Engineer: The target is a CFA20 domain-containing protein: MLNHAMIRSEMFRNTFQSGFLSVLFSVGTKPLQLWDKKVRNGHIKRITDSDIQSLVLELLGNNVSTTYISCPADPRKSLGIKLPFLVLIVKNLKKYFTFEIQILDDAGIKRRFRASNYQSTTRVKPFICTMPLRLDENWNNVFFNVADFTKRAYGTNFVEVLRIQVHANCRIRRIYFCDRLYSDDELPAEFKLYLPVESNRSA

The starting nanobody, numbered sequentially, is: QLQLVESGGGLVQAGGSMRLSCAASGSIIDYLVGWHRQAPGKQRELVAAIQNDVTEYDDSVKGRFTISRDNTKNTVYLQMNSLKVEDTAVYYCARSRWGGTDFAYWGQGTQVTVSS

The two are predicted to dock like this:
Amino acid sequence: MLNHAMIRSEMFRNTFQSGFLSVLFSVGTKPLQLWDKKVRNGHIKRITDSDIQSLVLELLGNNVSTTYISCPADPRKSLGIKLPFLVLIVKNLKKYFTFEIQILDDAGIKRRFRASNYQSTTRVKPFICTMPLRLDENWNNVFFNVADFTKRAYGTNFVEVLRIQVHANCRIRRIYFCDRLYSDDELPAEFKLYLPVESNRSA
Amino acid sequence: QLQLVESGGGLVQAGGSMRLSCAASGSIIDYLVGWHRQAPGKQRELVAAIQNDVTEYDDSVKGRFTISRDNTKNTVYLQMNSLKVEDTAVYYCARSRWGGTDFAYWGQGTQVTVSS
């Protein structure tokens, strides 16, 4: 049967993917260029974080479900990212926080993984797996092995990332994908939490 | 604009059966499609969902309801057997967007009334 892939765009599927692929960086001209945003009773603003002395994206909302950013911005598109590790550089604001990642597996099924700091146990359902997220105080590198979780939750193999969605409440420095875990010594400077303060003065 | 039209509702005696249909004006292939219901004074709840060959059911309907699809007719069905008075509700069909699993498109609903 004919595949409808021609009417649905995959942003990265046909690009070479190795090393690192960044989808959000809080410094620069348009940090949300790839993202749609929704806000209800809250805000999504770029601010200076005093702990890192640099611009970050702040997501605040009374209800985590109604204030969020979603990538890709166009609901008719999907990411097509084949790199199995998701990394979020986020600040714990001591409030409820959630992120989701949607993937395609080799059974042809779209699955959603939702991680929340108010979830106490992992719950696996056919189309969504919800799980606890523990954040340390202040800034965190949140690592999520999408391929491993797909295999463990569903017994299927990860094919590609379709969408990532990050909800209130957090501050975000960077969101990226990578092909393996990198040690601190291996991580390029631009992917570390702390960057030179001077880098955000000019467009 | 995608449109979803439910049909097949009506009055049925407890223990009886009924089949609901949801005709879509566009493709349902590789989309998540679900049946939801809302009883008077209650919140709308998911009853059953299907994506390709994988299904999910609410515990209250497992073994009694079957969701299925016909891709050539862009139609999703809900076969409801062993109906109970508590199954009385307006039943809604919903479909996801392409790049997600959240239900974004909704039909107008069809009333199902189960009498004792």
């Amino acid at each position: 049967m004919l595949n409808h892939a021609m009417i649905r765009s995959e942003m990265f599927r046909n690009t070479f993917q190795s090393g690192f692929l960044s989808v959000l960086f809080s410094v620069g001209t348009k940090p949300l260029q790839l993202w749609d945003k929704k806000v209800r009773n809250g805000h999504i603003k770029r601010i200076t974080d005093s702990d890192i002395q640099s611009l970050v994206l702040e997501l605040l909302g009374n209800n985590v479900s109604t204030t969020y950013i979603s990538c890709p911005a166009d609901p008719r598109k999907s990411l097509g990212i084949k790199l199995p590790f998701l990394v979020l550089i986020v600040k714990n604001l001591k409030k409820y926080f959630t992120f989701e990642i949607q993937i395609l597996d080799d059974a042809g099924i779209k699955r959603r993984f939702r991680a929340s700091n108010y979830q106490s146990t992992t719950r696996v359902k056919p189309f969504i797996c919800t799980m606890p997220l523990r954040l340390d105080e202040n800034w965190n590198n949140v690592f999520f092995n999408v391929a491993d979780f797909t295999k463990r939750a569903y017994g299927t193999n990860f094919v590609e990332v379709l969408r990532i969605q990050v909800h209130a409440n957090c501050r975000i420095r960077r969101i990226y994908f990578c092909d393996r875990l990198y040690s601190d010594d291996e991580l390029p400077a631009e992917f570390k939490l702390y960057l030179p303060v001077e880098s955000n003065r000019s467009a | 604009q995608l449109q979803l039209v439910e049909s097949g509702g009506g009055l049925v005696q407890a223990g009886g059966s009924m089949r609901l249909s949801c005709a879509a004006s566009g493709s349902i292939i590789d989309y998540l499609v679900g049946w939801h219901r809302q009883a008077p004074g209650k919140q709308r709840e998911l009853v059953a969902a299907i994506q390709n060959d994988v299904t999910e059911y609410d515990d209250s309907v497992k073994g009694r309801f079957t969701i299925s699809r016909d891709n050539t007719k862009n139609t999703v069905y809900l076969q409801m057997n062993s109906l109970k008075v508590e199954d009385t509700a307006v039943y809604y069909c919903a479909r996801s967007r392409w790049g997600g699993t959240d239900f974004a498109y909704w039909g107008q609903g069809t009333q199902v009334t189960v009498s004792s």

Analyst: All structures here, and all verdicts on whether binding rises, falls or holds, are computed rather than measured.

Engineer: The binder's Thr101, in CDR3, rests against target Lys110 and hydrogen-bonds to Arg112. Does T101G damage the interface?

Analyst: No, binding likely holds. Glycine only grazes target Gln102 and Arg112, and binder Asp30 loses its backbone hydrogen bond to Lys110. These contacts seem dispensable here, but without a gain, threonine stays.

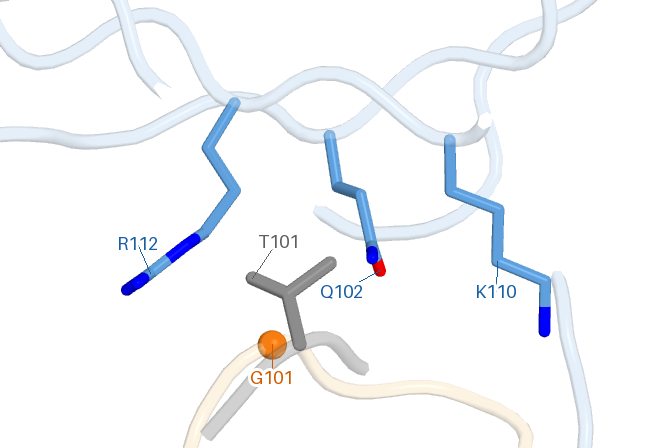
T101G, with the old side chain gray, the new residue orange, and target Gln102, Lys110 and Arg112 blue. Here and below, any dashes link polar atoms that lie close in one sampled model; some don't hold up in repeat predictions, and the text doesn't count them.

Engineer: Ala49, in CDR2, just brushes target Phe127. Would dropping A49I from the panel mean missing a better binder?

Analyst: No, predicted binding declines. The mutant has no reliable pose, so I can only infer that isoleucine is too bulky beside the ring.

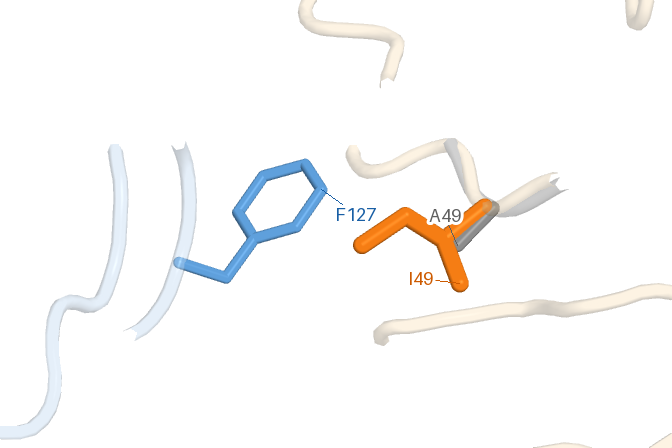
A49I laid onto the earlier design's pose, beside target Phe127.

Engineer: Tyr31, in CDR1, hydrogen-bonds to target Arg8. Describe the change in predicted affinity from Y31H.

Analyst: Predicted affinity holds steady, and tyrosine stays. Histidine finds no lasting contact, and binder Gly99 loses its backbone hydrogen bond to target Arg163, suggesting that neither bond is essential.

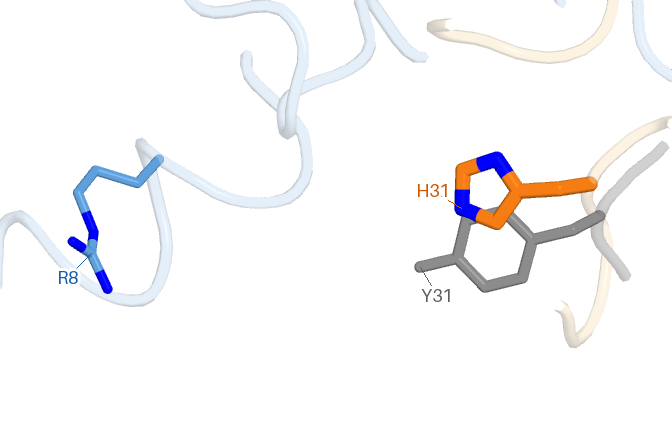
Y31H with target Arg8.

Engineer: Gly99, in CDR3, makes that backbone bond to Arg163. How would G99F change engagement with the target?

Analyst: Modelled engagement is about the same, so glycine stays. Phenylalanine lies against target Arg76, Lys77, Ser78, Leu162 and Arg163. This mostly polar patch may offer little reward for covering it with a hydrophobic ring.

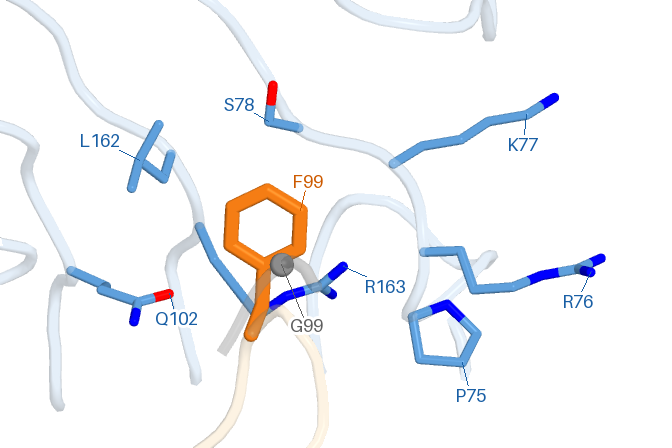
G99F with target Arg76, Lys77, Ser78, Leu162 and Arg163.

Engineer: Glu56, in CDR2, forms a salt bridge with target Lys125 and sits against Pro126 and Phe127. How does the E56D mutant stack up against the running best?

Analyst: Ahead on predicted binding, so it becomes the running best. Aspartate keeps the same partners, while binder Thr101 gains a backbone hydrogen bond to target Gln102. Perhaps the shorter acid lets the binder settle more snugly without giving up the charge pair.

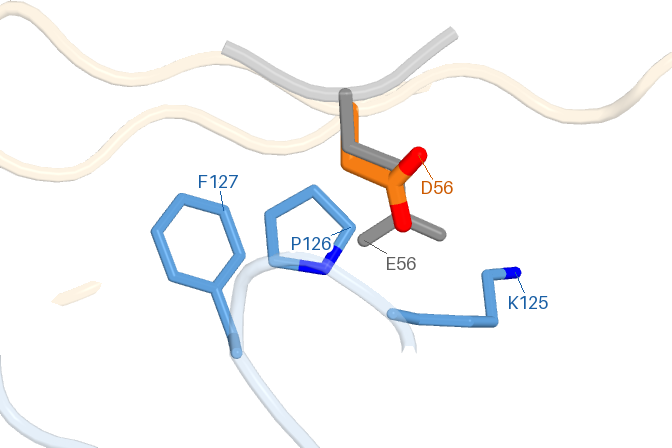
E56D with target Lys125, Pro126 and Phe127.

Engineer: Binder Ala49 now rests on target Phe127. Can you tell me whether A49V harms the interface?

Analyst: Yes, binding likely suffers greatly, and no dependable pose emerges. Both valine and isoleucine branch close to the backbone, and there may be room for little more than alanine's methyl group.

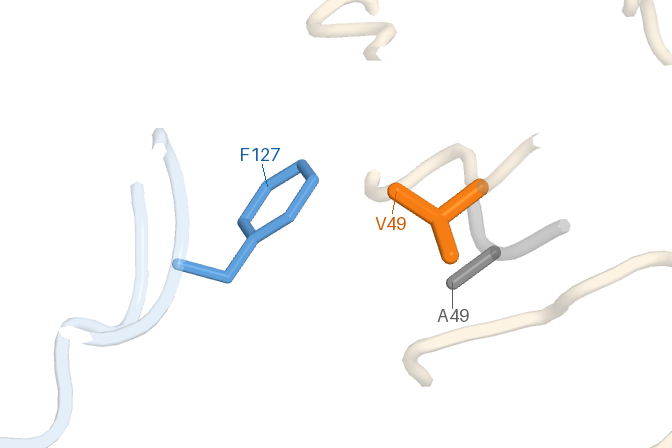
A49V with target Phe127.

Engineer: Asp102, in CDR3, forms a salt bridge with target Arg112 but lies near the target's like-charged Glu100. Would skipping D102Y mean missing a better binder?

Analyst: No, predicted binding drops steeply, and the mutant cannot be placed with confidence. Losing the salt bridge probably outweighs any relief from repulsion.

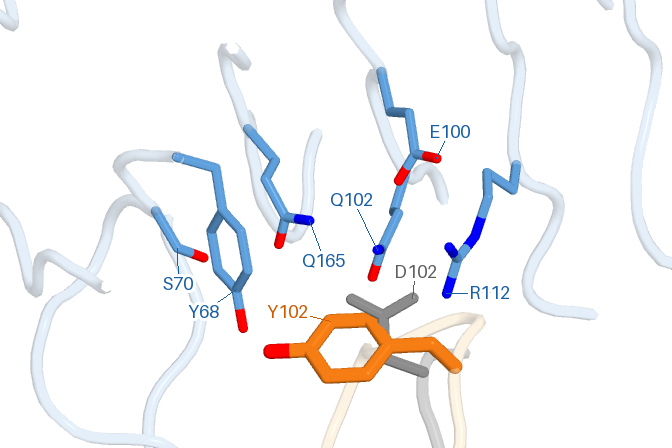
D102Y laid onto the earlier design's pose, with target Glu100, Gln102 and Arg112.

Engineer: Binder Asp56 pairs with target Lys125 and touches Pro126 and Phe127. What happens to predicted affinity with D56Y?

Analyst: Predicted affinity falls sharply. There is no trustworthy pose to inspect, but tyrosine cannot supply the negative charge, and its ring may crowd a spot that suits a short acid.

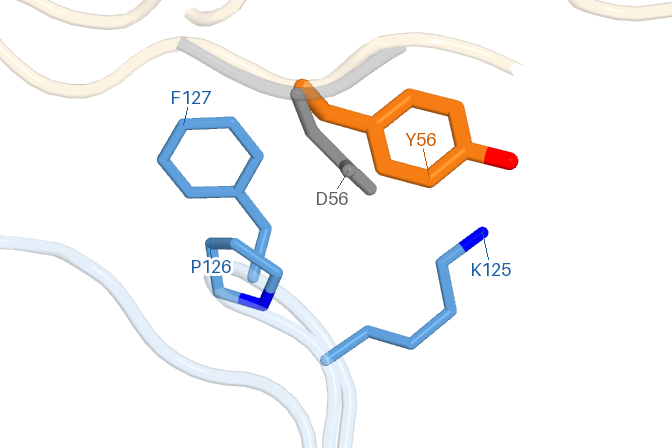
D56Y laid onto the earlier design's pose, with target Lys125, Pro126 and Phe127.

Engineer: Leu32, in CDR1, leans on target Phe127. How would L32Y alter engagement?

Analyst: It greatly weakens modelled engagement, leaving the pose uncertain. Leucine plausibly fits against Phe127 in a way that the longer, more rigid tyrosine cannot.

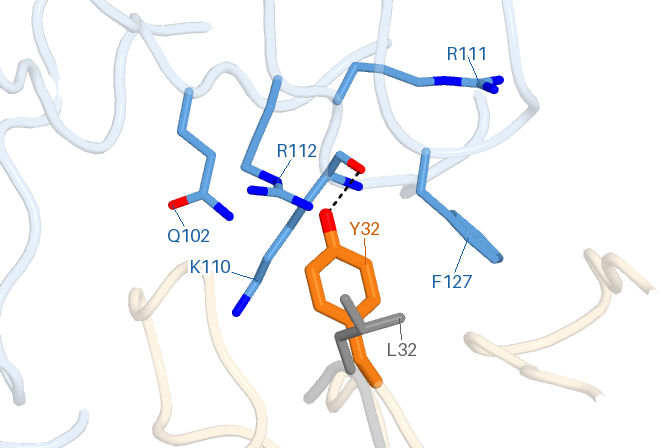
L32Y with target Lys110, Arg112 and Phe127.

Engineer: Arg97, in CDR3, touches target Pro75 and sits near the like-charged Arg163. How does R97V compare with the running best?

Analyst: Far ahead on predicted binding, so it joins E56D in the running best. Valine keeps the Pro75 contact. The likely benefit is removing repulsion from Arg163 while still offering the proline a nonpolar surface.

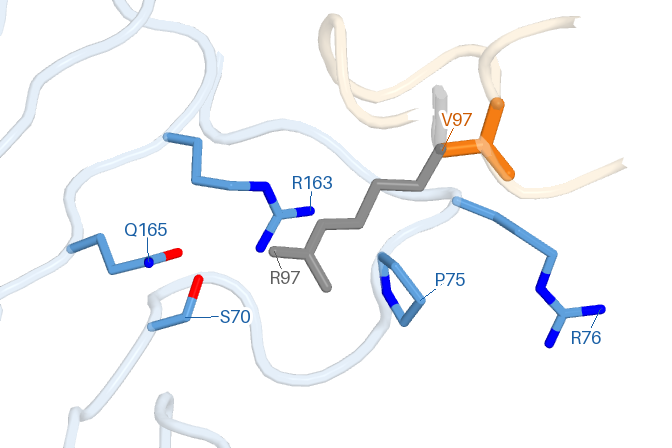
R97V with target Pro75, Arg76 and Arg163.

Engineer: Binder Asp56 lies along target Lys125, Pro126 and Phe127, with its salt bridge intact. Does D56G damage the interface?

Analyst: Yes, binding likely suffers. Glycine only skims Pro126 and Phe127, and the bridge to Lys125 is gone. Since this substitution adds no bulk, the acid's own contacts appear to matter.

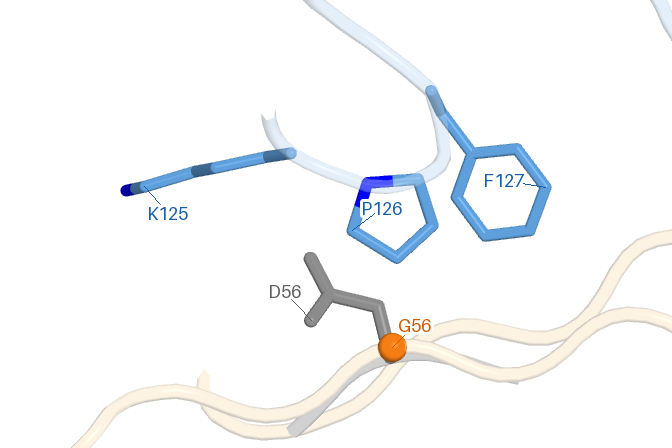
D56G with target Lys125, Pro126 and Phe127.

Engineer: Binder Asp102 still pairs with target Arg112. If I leave out D102H, do I miss a better binder?

Analyst: No, it is expected to bind far more weakly. Histidine hardly reaches Arg112, and binder Thr101 loses a hydrogen bond to target Gln102, although binder Trp98 gains contact with target Arg8. A mostly neutral ring seems a poor replacement for the carboxylate.

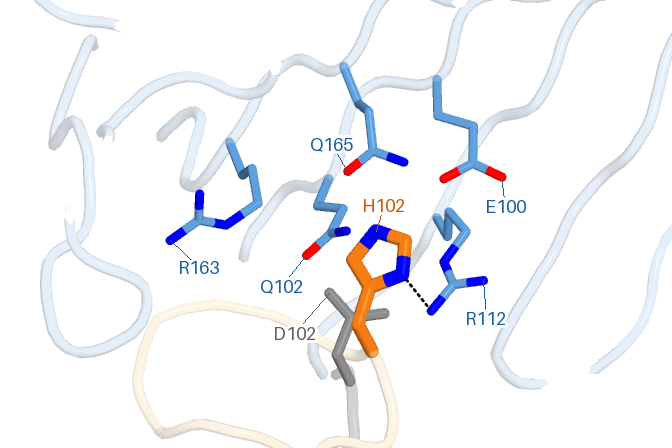
D102H with target Glu100, Gln102 and Arg112.

Engineer: Starting from that same Arg112 salt bridge, describe the effect of D102G on predicted affinity.

Analyst: Predicted affinity falls a long way. Glycine makes only glancing contact with Arg112, and Thr101 again loses its bond to target Gln102. With small and large replacements both costly, the missing charge is the likeliest common cause.

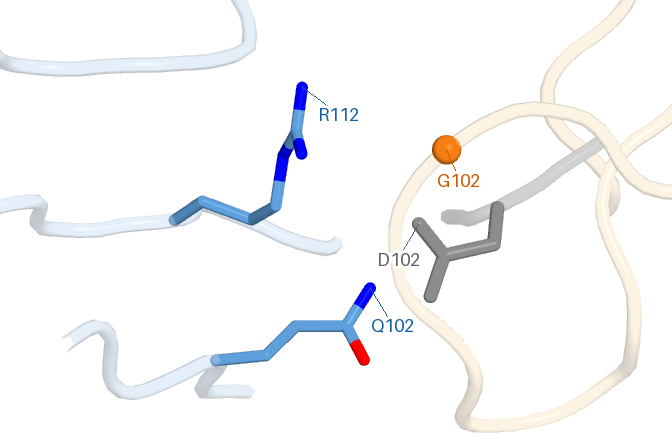
D102G with target Gln102 and Arg112.

Engineer: Trp98, in CDR3, makes a backbone hydrogen bond to target Lys110. How would W98E change engagement?

Analyst: It strengthens modelled engagement and is carried into the running best. Glutamate keeps the backbone bond and settles against target Arg76. An acid probably suits these positive surroundings, though no salt bridge appears.

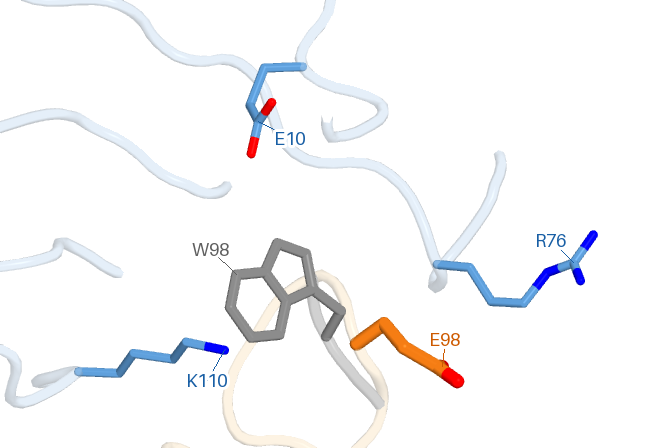
W98E with target Glu10, Arg76 and Lys110.

Engineer: Binder Asp102 now hydrogen-bonds to target Gln102 as well as pairing with Arg112. How does D102Y stack up against this running best?

Analyst: Far behind on predicted binding, with no credible pose. The added acid at binder position 98 apparently cannot make up for losing the one facing Arg112.

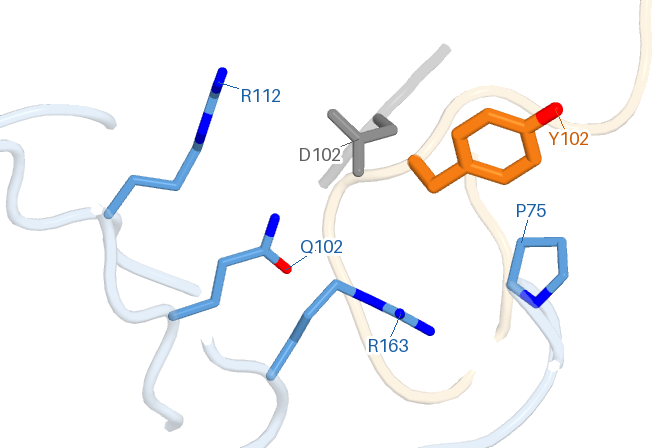
D102Y with target Pro75, Gln102, Arg112 and Arg163.

Engineer: Which design is best overall?

Analyst: The one combining E56D, R97V and W98E, which has a confidently modelled interface and is predicted to bind far better than the start: QLQLVESGGGLVQAGGSMRLSCAASGSIIDYLVGWHRQAPGKQRELVAAIQNDVTDYDDSVKGRFTISRDNTKNTVYLQMNSLKVEDTAVYYCARSVEGGTDFAYWGQGTQVTVSS

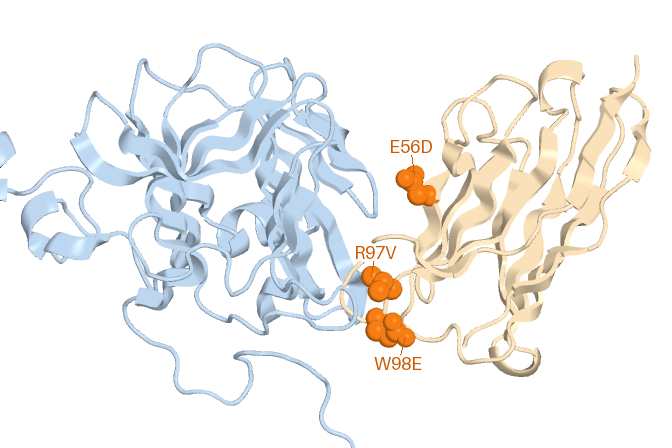
The whole final complex, target pale blue and binder pale orange, with the side chains from E56D, R97V and W98E as orange spheres.

Engineer: What does this target want from a binder?

Analyst: The predictions favor acids facing its basic residues: binder Asp102 at target Arg112, Asp56 at Lys125, where the shorter acid does better, and Glu98 beside Arg76. At binder position 97, they prefer a compact, uncharged valine against target Pro75.

They also favor modest nonpolar side chains around target Phe127, supplied by binder Leu32, Ala49 and Val54. Binder Gln51 and Asn52 hydrogen-bond to the target backbone at Lys110 and Gly108, and framework Asp59 pairs with target Arg123, though no mutant tests those three or Val54.

The predictions argue against enlarging binder positions 32 and 49, removing the acids at 56 and 102, or placing positive charge near target Arg163. Extra contact alone, as with phenylalanine at binder position 99, need not improve predicted binding.